# Tuning a minibinder against a CBS domain-containing protein

The target was a CBS domain-containing protein from Chloroflexota.

Target sequence: MIARDIMTRTVYTIRPEASAQEAARLLDQKRISGAPVVDGDGRLIGMVTEADIISKVNREGLRVADIMSHELIVVSEETPLEEIAALLSERKIKRVPVVENGRLVGIVSRADIVHAVAAGHLIVRSW

Starting binder sequence: SPYRPIPAELMTDEEIIQFIREATEIDLFVEGGRIFAAVFRPSDEPGVPDRIVLDLSEMSDEVAEELARQAAQ

Predicted starting complex, target first:
Amino acid sequence: MIARDIMTRTVYTIRPEASAQEAARLLDQKRISGAPVVDGDGRLIGMVTEADIISKVNREGLRVADIMSHELIVVSEETPLEEIAALLSERKIKRVPVVENGRLVGIVSRADIVHAVAAGHLIVRSW
Amino acid sequence: SPYRPIPAELMTDEEIIQFIREATEIDLFVEGGRIFAAVFRPSDEPGVPDRIVLDLSEMSDEVAEELARQAAQ
């Protein structure tokens, strides 16, 4: 299995000019701990997490661009599941964007990996 | 004594599910080409385990569903 097989395609994203407060509301409303930051062309430019907001927001007026991680930890659509799981563990991240030609095409979370492995197991057992 | 995981094979599915529901941390790792979950639950009580390890490819459907739900958070 590869990222394309297991990724979530409906990705909640945030613009860099959004306020930290708007980002916090989106993460809370969608019950996610982080989201990709994309520009007007859909290009991935960063990641913002609840941890970033909690640790860096000490006043009003901060934007996502001021608090987001600029280190782009990404995978391709062709990245094997096992490599994705190792990457999440080694880098201490809960999810990773899937990127094609600089553009966000999906996201892989730990839950996506659990579902993929369990679904394969269920298919075998249902025969 | 040191943190010592109880092998999940010594627990019922119901016990494993309850452990997952109480978990504060889940970490996926790869060993020998297989994917595992280390599940952490805080405990202040001596002799009560605060960690289990689950093989993602050998868990029941009910355990897998609960693990995925907690991992999504």

Nothing here was measured in a lab: the structures and the effects on binding are all computed predictions.

## The surface around target V114 and S89

The first candidate carried L56F, in a binder loop, and was expected to weaken the complex. In the starting design, leucine rested against target V114 and V117. With phenylalanine, the binder could not be placed reliably, perhaps because a rigid ring fits those valines less well. The starting design remained the incumbent.

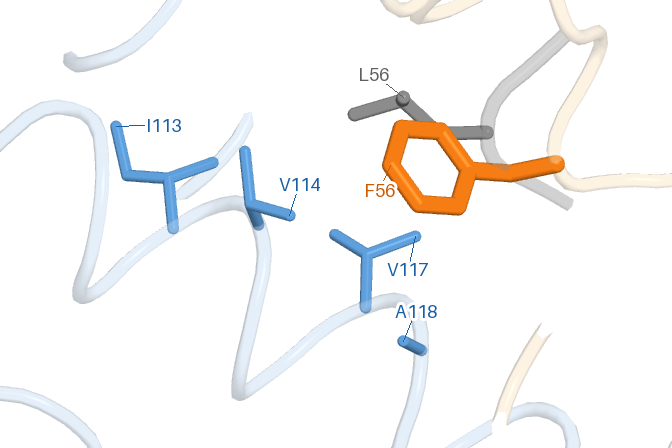
L56F beside target I113, V114, V117 and A118, with the old side chain in gray, the new one in orange and target residues in blue. Here and below, any dashes link polar atoms that lie close in one sampled model; the text goes by what most predictions agree on, which may be fewer bonds.

A64G, in the binder's second helix, was predicted to reduce affinity. The alanine only grazed target V114 and A118, yet removing its methyl group left the binding arrangement uncertain. Glycine tends to loosen helices, which may have mattered more than the light contact.

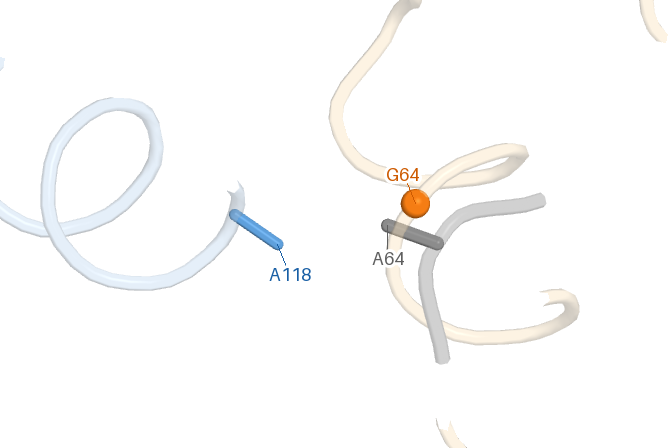
A64G beside target A118.

With F29Y in the binder's first strand, predicted binding stayed about level. Phenylalanine brushed target S89, while tyrosine made no lasting contact, so its hydroxyl apparently found no partner there. The change was not kept.

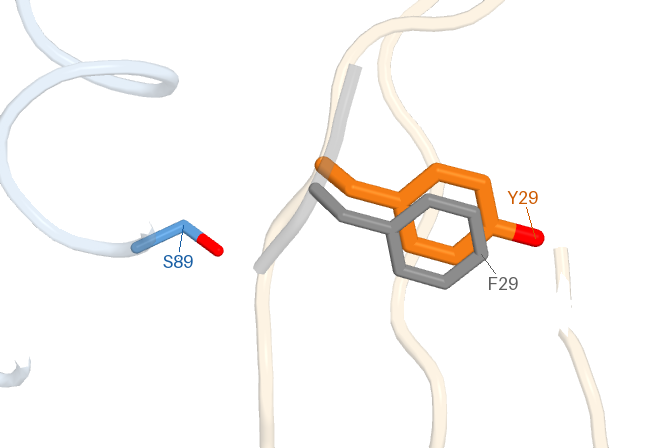
F29Y beside target S89.

L56D was expected to weaken the complex. It replaced the leucine lying on target V114 and V117 with a short, charged side chain, and no dependable pose emerged. Taken with L56F, this suggested that the site prefers both the greasiness and the shape of leucine.

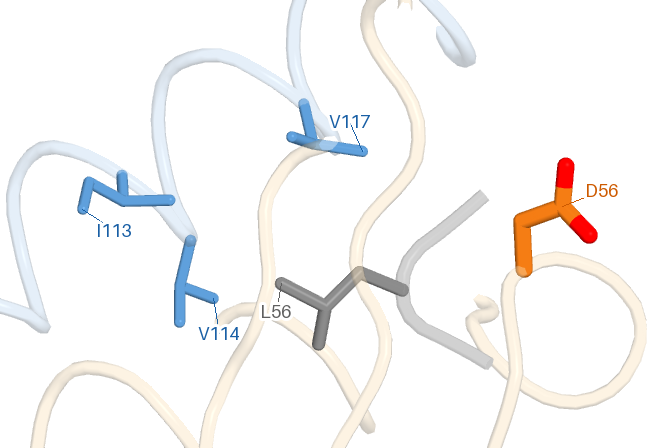
L56D overlaid on the incumbent's pose, with target I113, V114 and V117.

## The binder's second helix and its strands

D61P, in the second helix, was predicted to enhance affinity greatly, and it became the incumbent. Aspartate had leaned on target L122 and formed a salt bridge with target R125. Proline kept the L122 contact and gave up the bridge, while packing against target A111 passed from binder A71 to binder A68. The contacts alone do not explain so large a gain, though proline's restricted backbone may have helped position the helix.

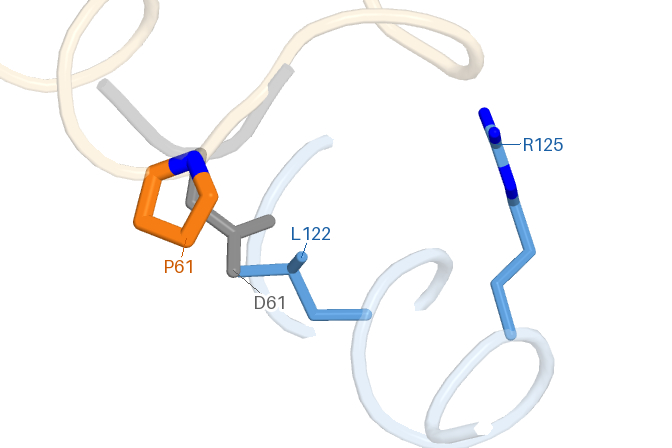
D61P beside target L122 and R125.

With I35L in the binder's second strand, predicted binding fell sharply. Isoleucine had nestled against target L81, E82 and A85, whereas the leucine candidate had no trustworthy pose. The two residues are the same size, so the likely difference was shape: isoleucine branches next to the backbone, which suits strands.

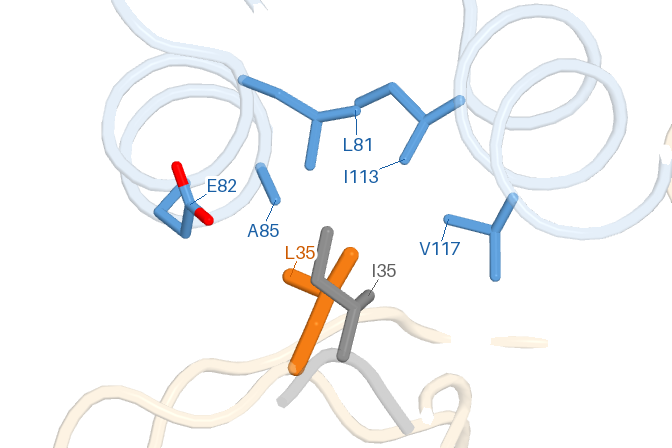
I35L among target L81, E82, A85, I113 and V117.

L67M, in the second helix, was expected to weaken the complex severely. Methionine met target V114 just as leucine had, but binder A68 lost its hold on target A111. A more flexible side chain may have seated the helix less well, although that small shift hardly accounts for the size of the drop.

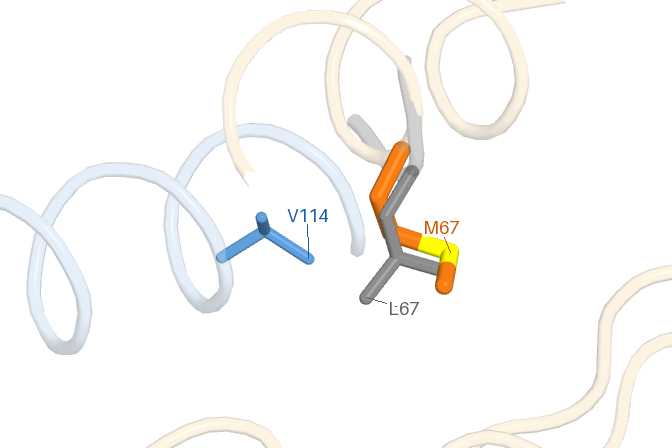
L67M beside target V114.

A71L, farther along that helix, was an affinity-enhancing change in the model and joined D61P in the incumbent. Alanine had touched target R110 and made a backbone hydrogen bond to it. Leucine lost that bond but lay against both R110 and A111, suggesting that there was room for more nonpolar bulk.

Elsewhere, binder V30 moved from target E82 to A86, binder Q73 gained a backbone hydrogen bond to target R95, and binder D27 lost its hydrogen bond to target S89. Some of the benefit may have come from this wider resettling.

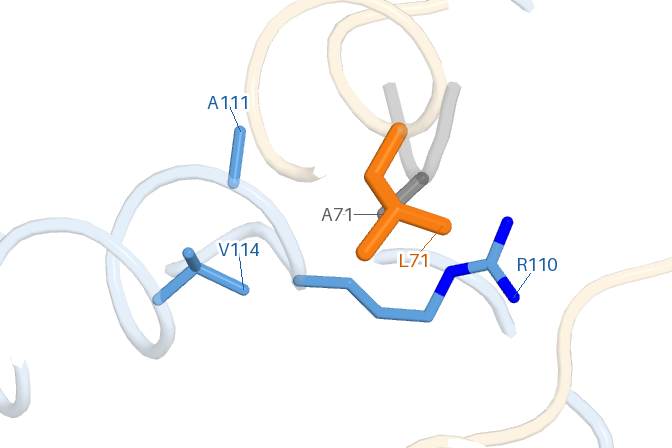
A71L beside target R110, A111 and V114.

With L28K in the first strand, predicted binding dropped steeply. Leucine had pressed against target R110 while its backbone hydrogen-bonded to target S89. The lysine candidate could not be positioned with confidence, plausibly because it brought a positive charge close to that arginine.

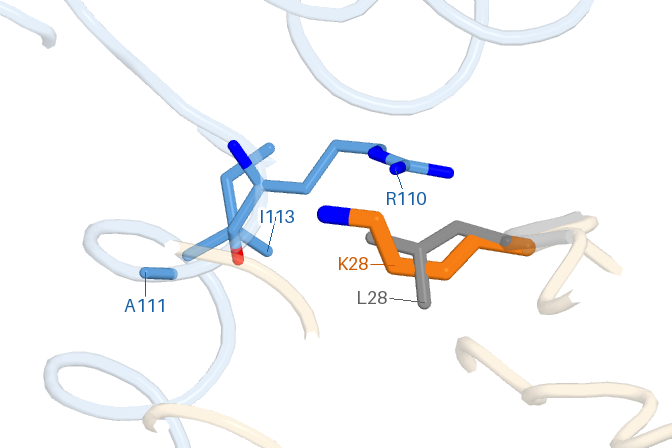
L28K overlaid on the incumbent's pose, with target R110, A111 and I113.

F29Y came up again, now alongside D61P and A71L, and was expected to leave the complex essentially unchanged. As before, a faint touch on target S89 gave way to no persistent contact, and the incumbent kept phenylalanine.

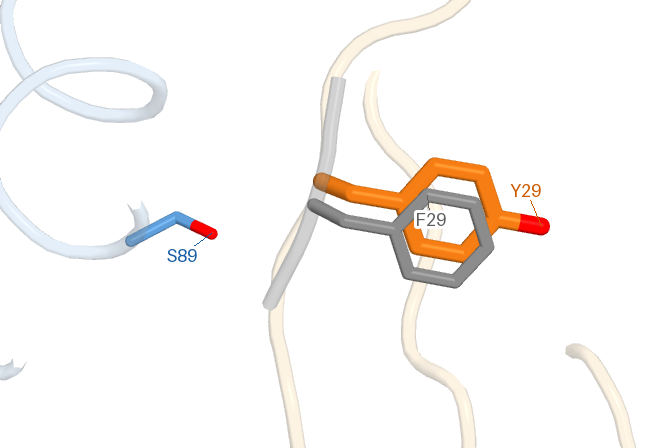
F29Y near target S89.

## Around target A111

A72V, in the second helix, was predicted to be roughly affinity-neutral and was not adopted. Alanine skimmed target R31, R95 and A111, while valine skimmed only R31. Binder Q73 also lost its backbone hydrogen bond to target R95, which suggested that this bond contributed little.

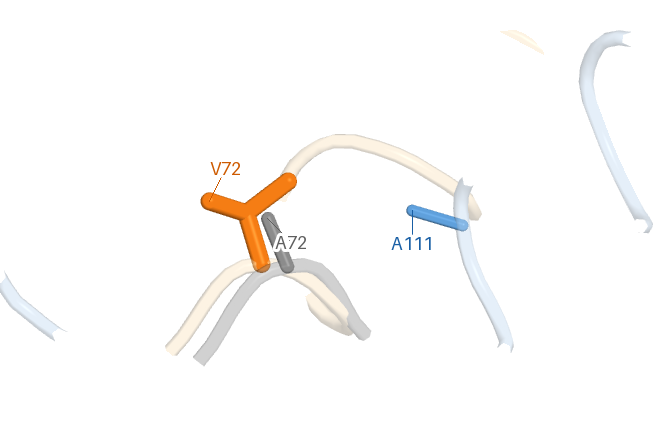
A72V beside target A111.

With R69E in the same helix, computed binding held about steady, and arginine stayed. Neither side chain engaged the target consistently, which probably explains why even a charge reversal was tolerated.

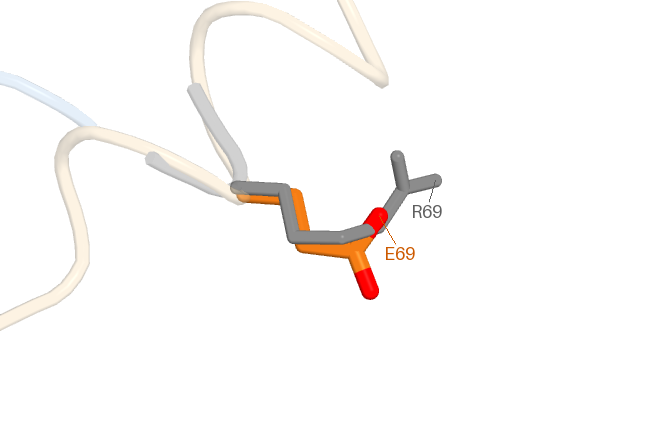
R69E, with no target residue near enough to draw.

A68N, one position earlier, was expected to weaken the complex greatly. Alanine had fitted against target A111, V114 and H115. Asparagine retained only V114, and the backbone bond from binder Q73 to target R95 disappeared. The spot seemed too snug for a larger, polar group.

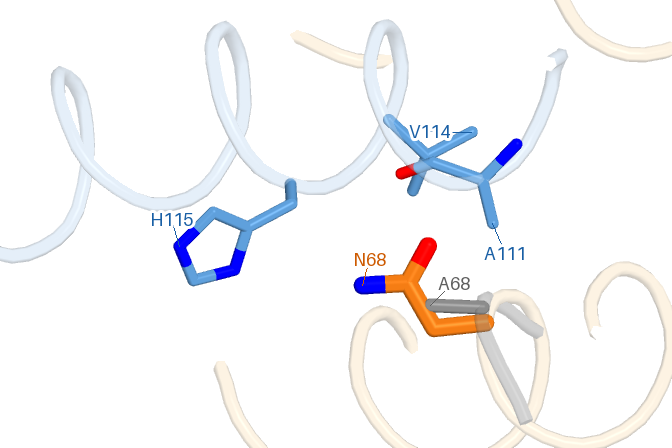
A68N beside target A111, V114 and H115.

L71H was a strongly affinity-reducing change in the model. Leucine had covered target R110 and A111, but histidine left the binder's placement in doubt. The earlier gain here therefore probably needed more than bulk, since a flat, polar ring could not stand in for an aliphatic side chain.

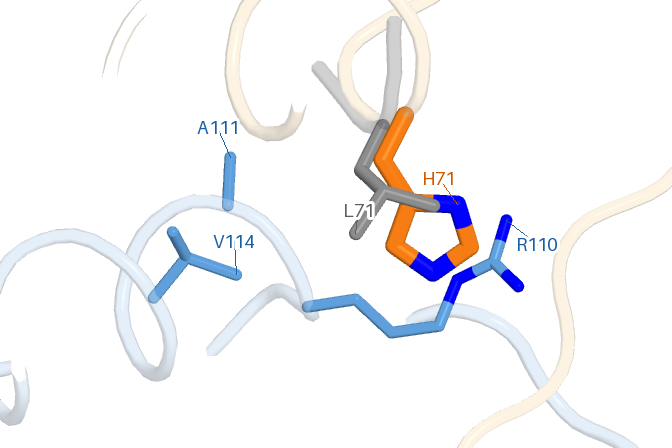
L71H overlaid on the incumbent's pose, with target R110, A111 and V114.

## Beyond the contact surface

With P5E in a loop near the binder's N terminus, predicted binding rose, and the change was carried forward with D61P and A71L. Neither proline nor glutamate held a stable contact with the target, so the contacts offer no explanation. Loop flexibility or long-range electrostatics might have played a part.

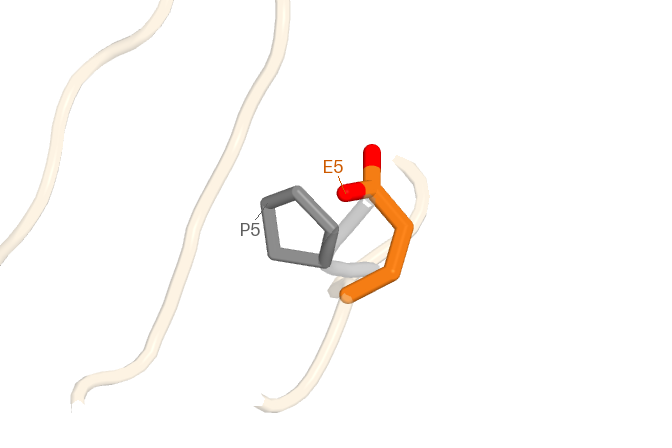
P5E, with no target residue close enough to show.

R51K, in the binder's third strand, was expected to leave the complex much as it was. The swap preserved the positive charge, and neither residue stayed in touch with the target. The incumbent kept arginine.

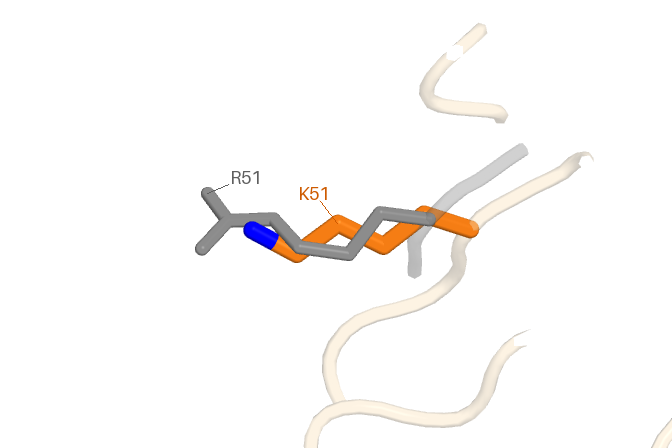
R51K, with no target residue within drawing range.

## Along the target helix bearing R110 and H115

L28F, in the first strand, was predicted to be about neutral for affinity. Phenylalanine preserved leucine's backbone hydrogen bond to target S89 and its packing against target R110 and I113, and also reached target A85 and V114. Binder P61 regained a contact with target L122 that had lapsed in the incumbent. The site evidently had room for a ring, but the wider contact brought no clear advantage, so leucine stayed.

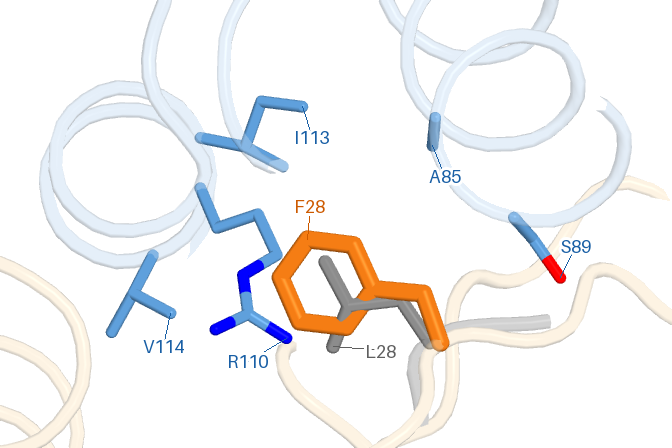
L28F among target A85, S89, R110, I113 and V114.

With A68G in the second helix, predicted binding fell. Where alanine had sat firmly against target A111, V114 and H115, glycine only just reached A111 and V114. Together with A68N, this suggested that a methyl group is about the size this spot takes, though glycine's flexibility may also have cost something.

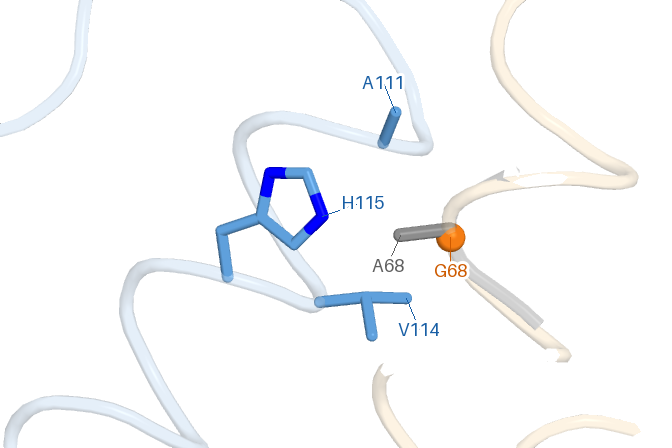
A68G beside target A111, V114 and H115.

## The interface as a whole

The best design combined P5E, D61P and A71L. It was predicted to bind far better than the start, and its interface was modelled with confidence.

Final binder sequence: SPYREIPAELMTDEEIIQFIREATEIDLFVEGGRIFAAVFRPSDEPGVPDRIVLDLSEMSPEVAEELARQLAQ

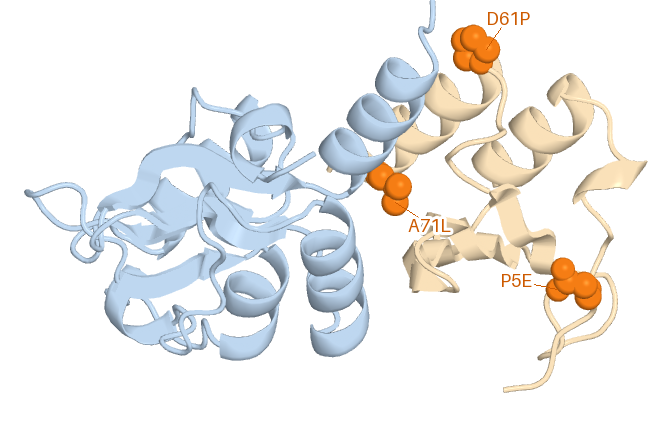
The final complex, with the target in pale blue, the binder in pale orange and the side chains that differ from the start as orange spheres.

The predictions favored well-fitted nonpolar side chains against the target's helices. On the binder's strands, that meant isoleucine at position 35, facing target L81, E82 and A85, and leucine or phenylalanine at 28, facing target R110 and I113. Binder positions 56 and 67 did best with leucine against target V114. The second helix also favored proline at 61, which ended up against target I123, a small alanine at 68, and leucine at 71 over target R110 and A111.

Backbone hydrogen bonds framed this packing, linking binder I26 to target R110, L28 to target S89, S57 to target H121, and Q73 to target S33 and R95. Binder positions 29, 51, 69 and 72 tolerated the changes tried, and glutamate was favored at 5 for reasons that remained unclear.

The predictions argued against charged or polar replacements at the packed binder positions 28, 56, 68 and 71, against glycine at 64 or 68, and against phenylalanine at 56. Even the conservative I35L and L67M were strongly disfavored, so this target appears to want a match in shape as well as hydrophobicity.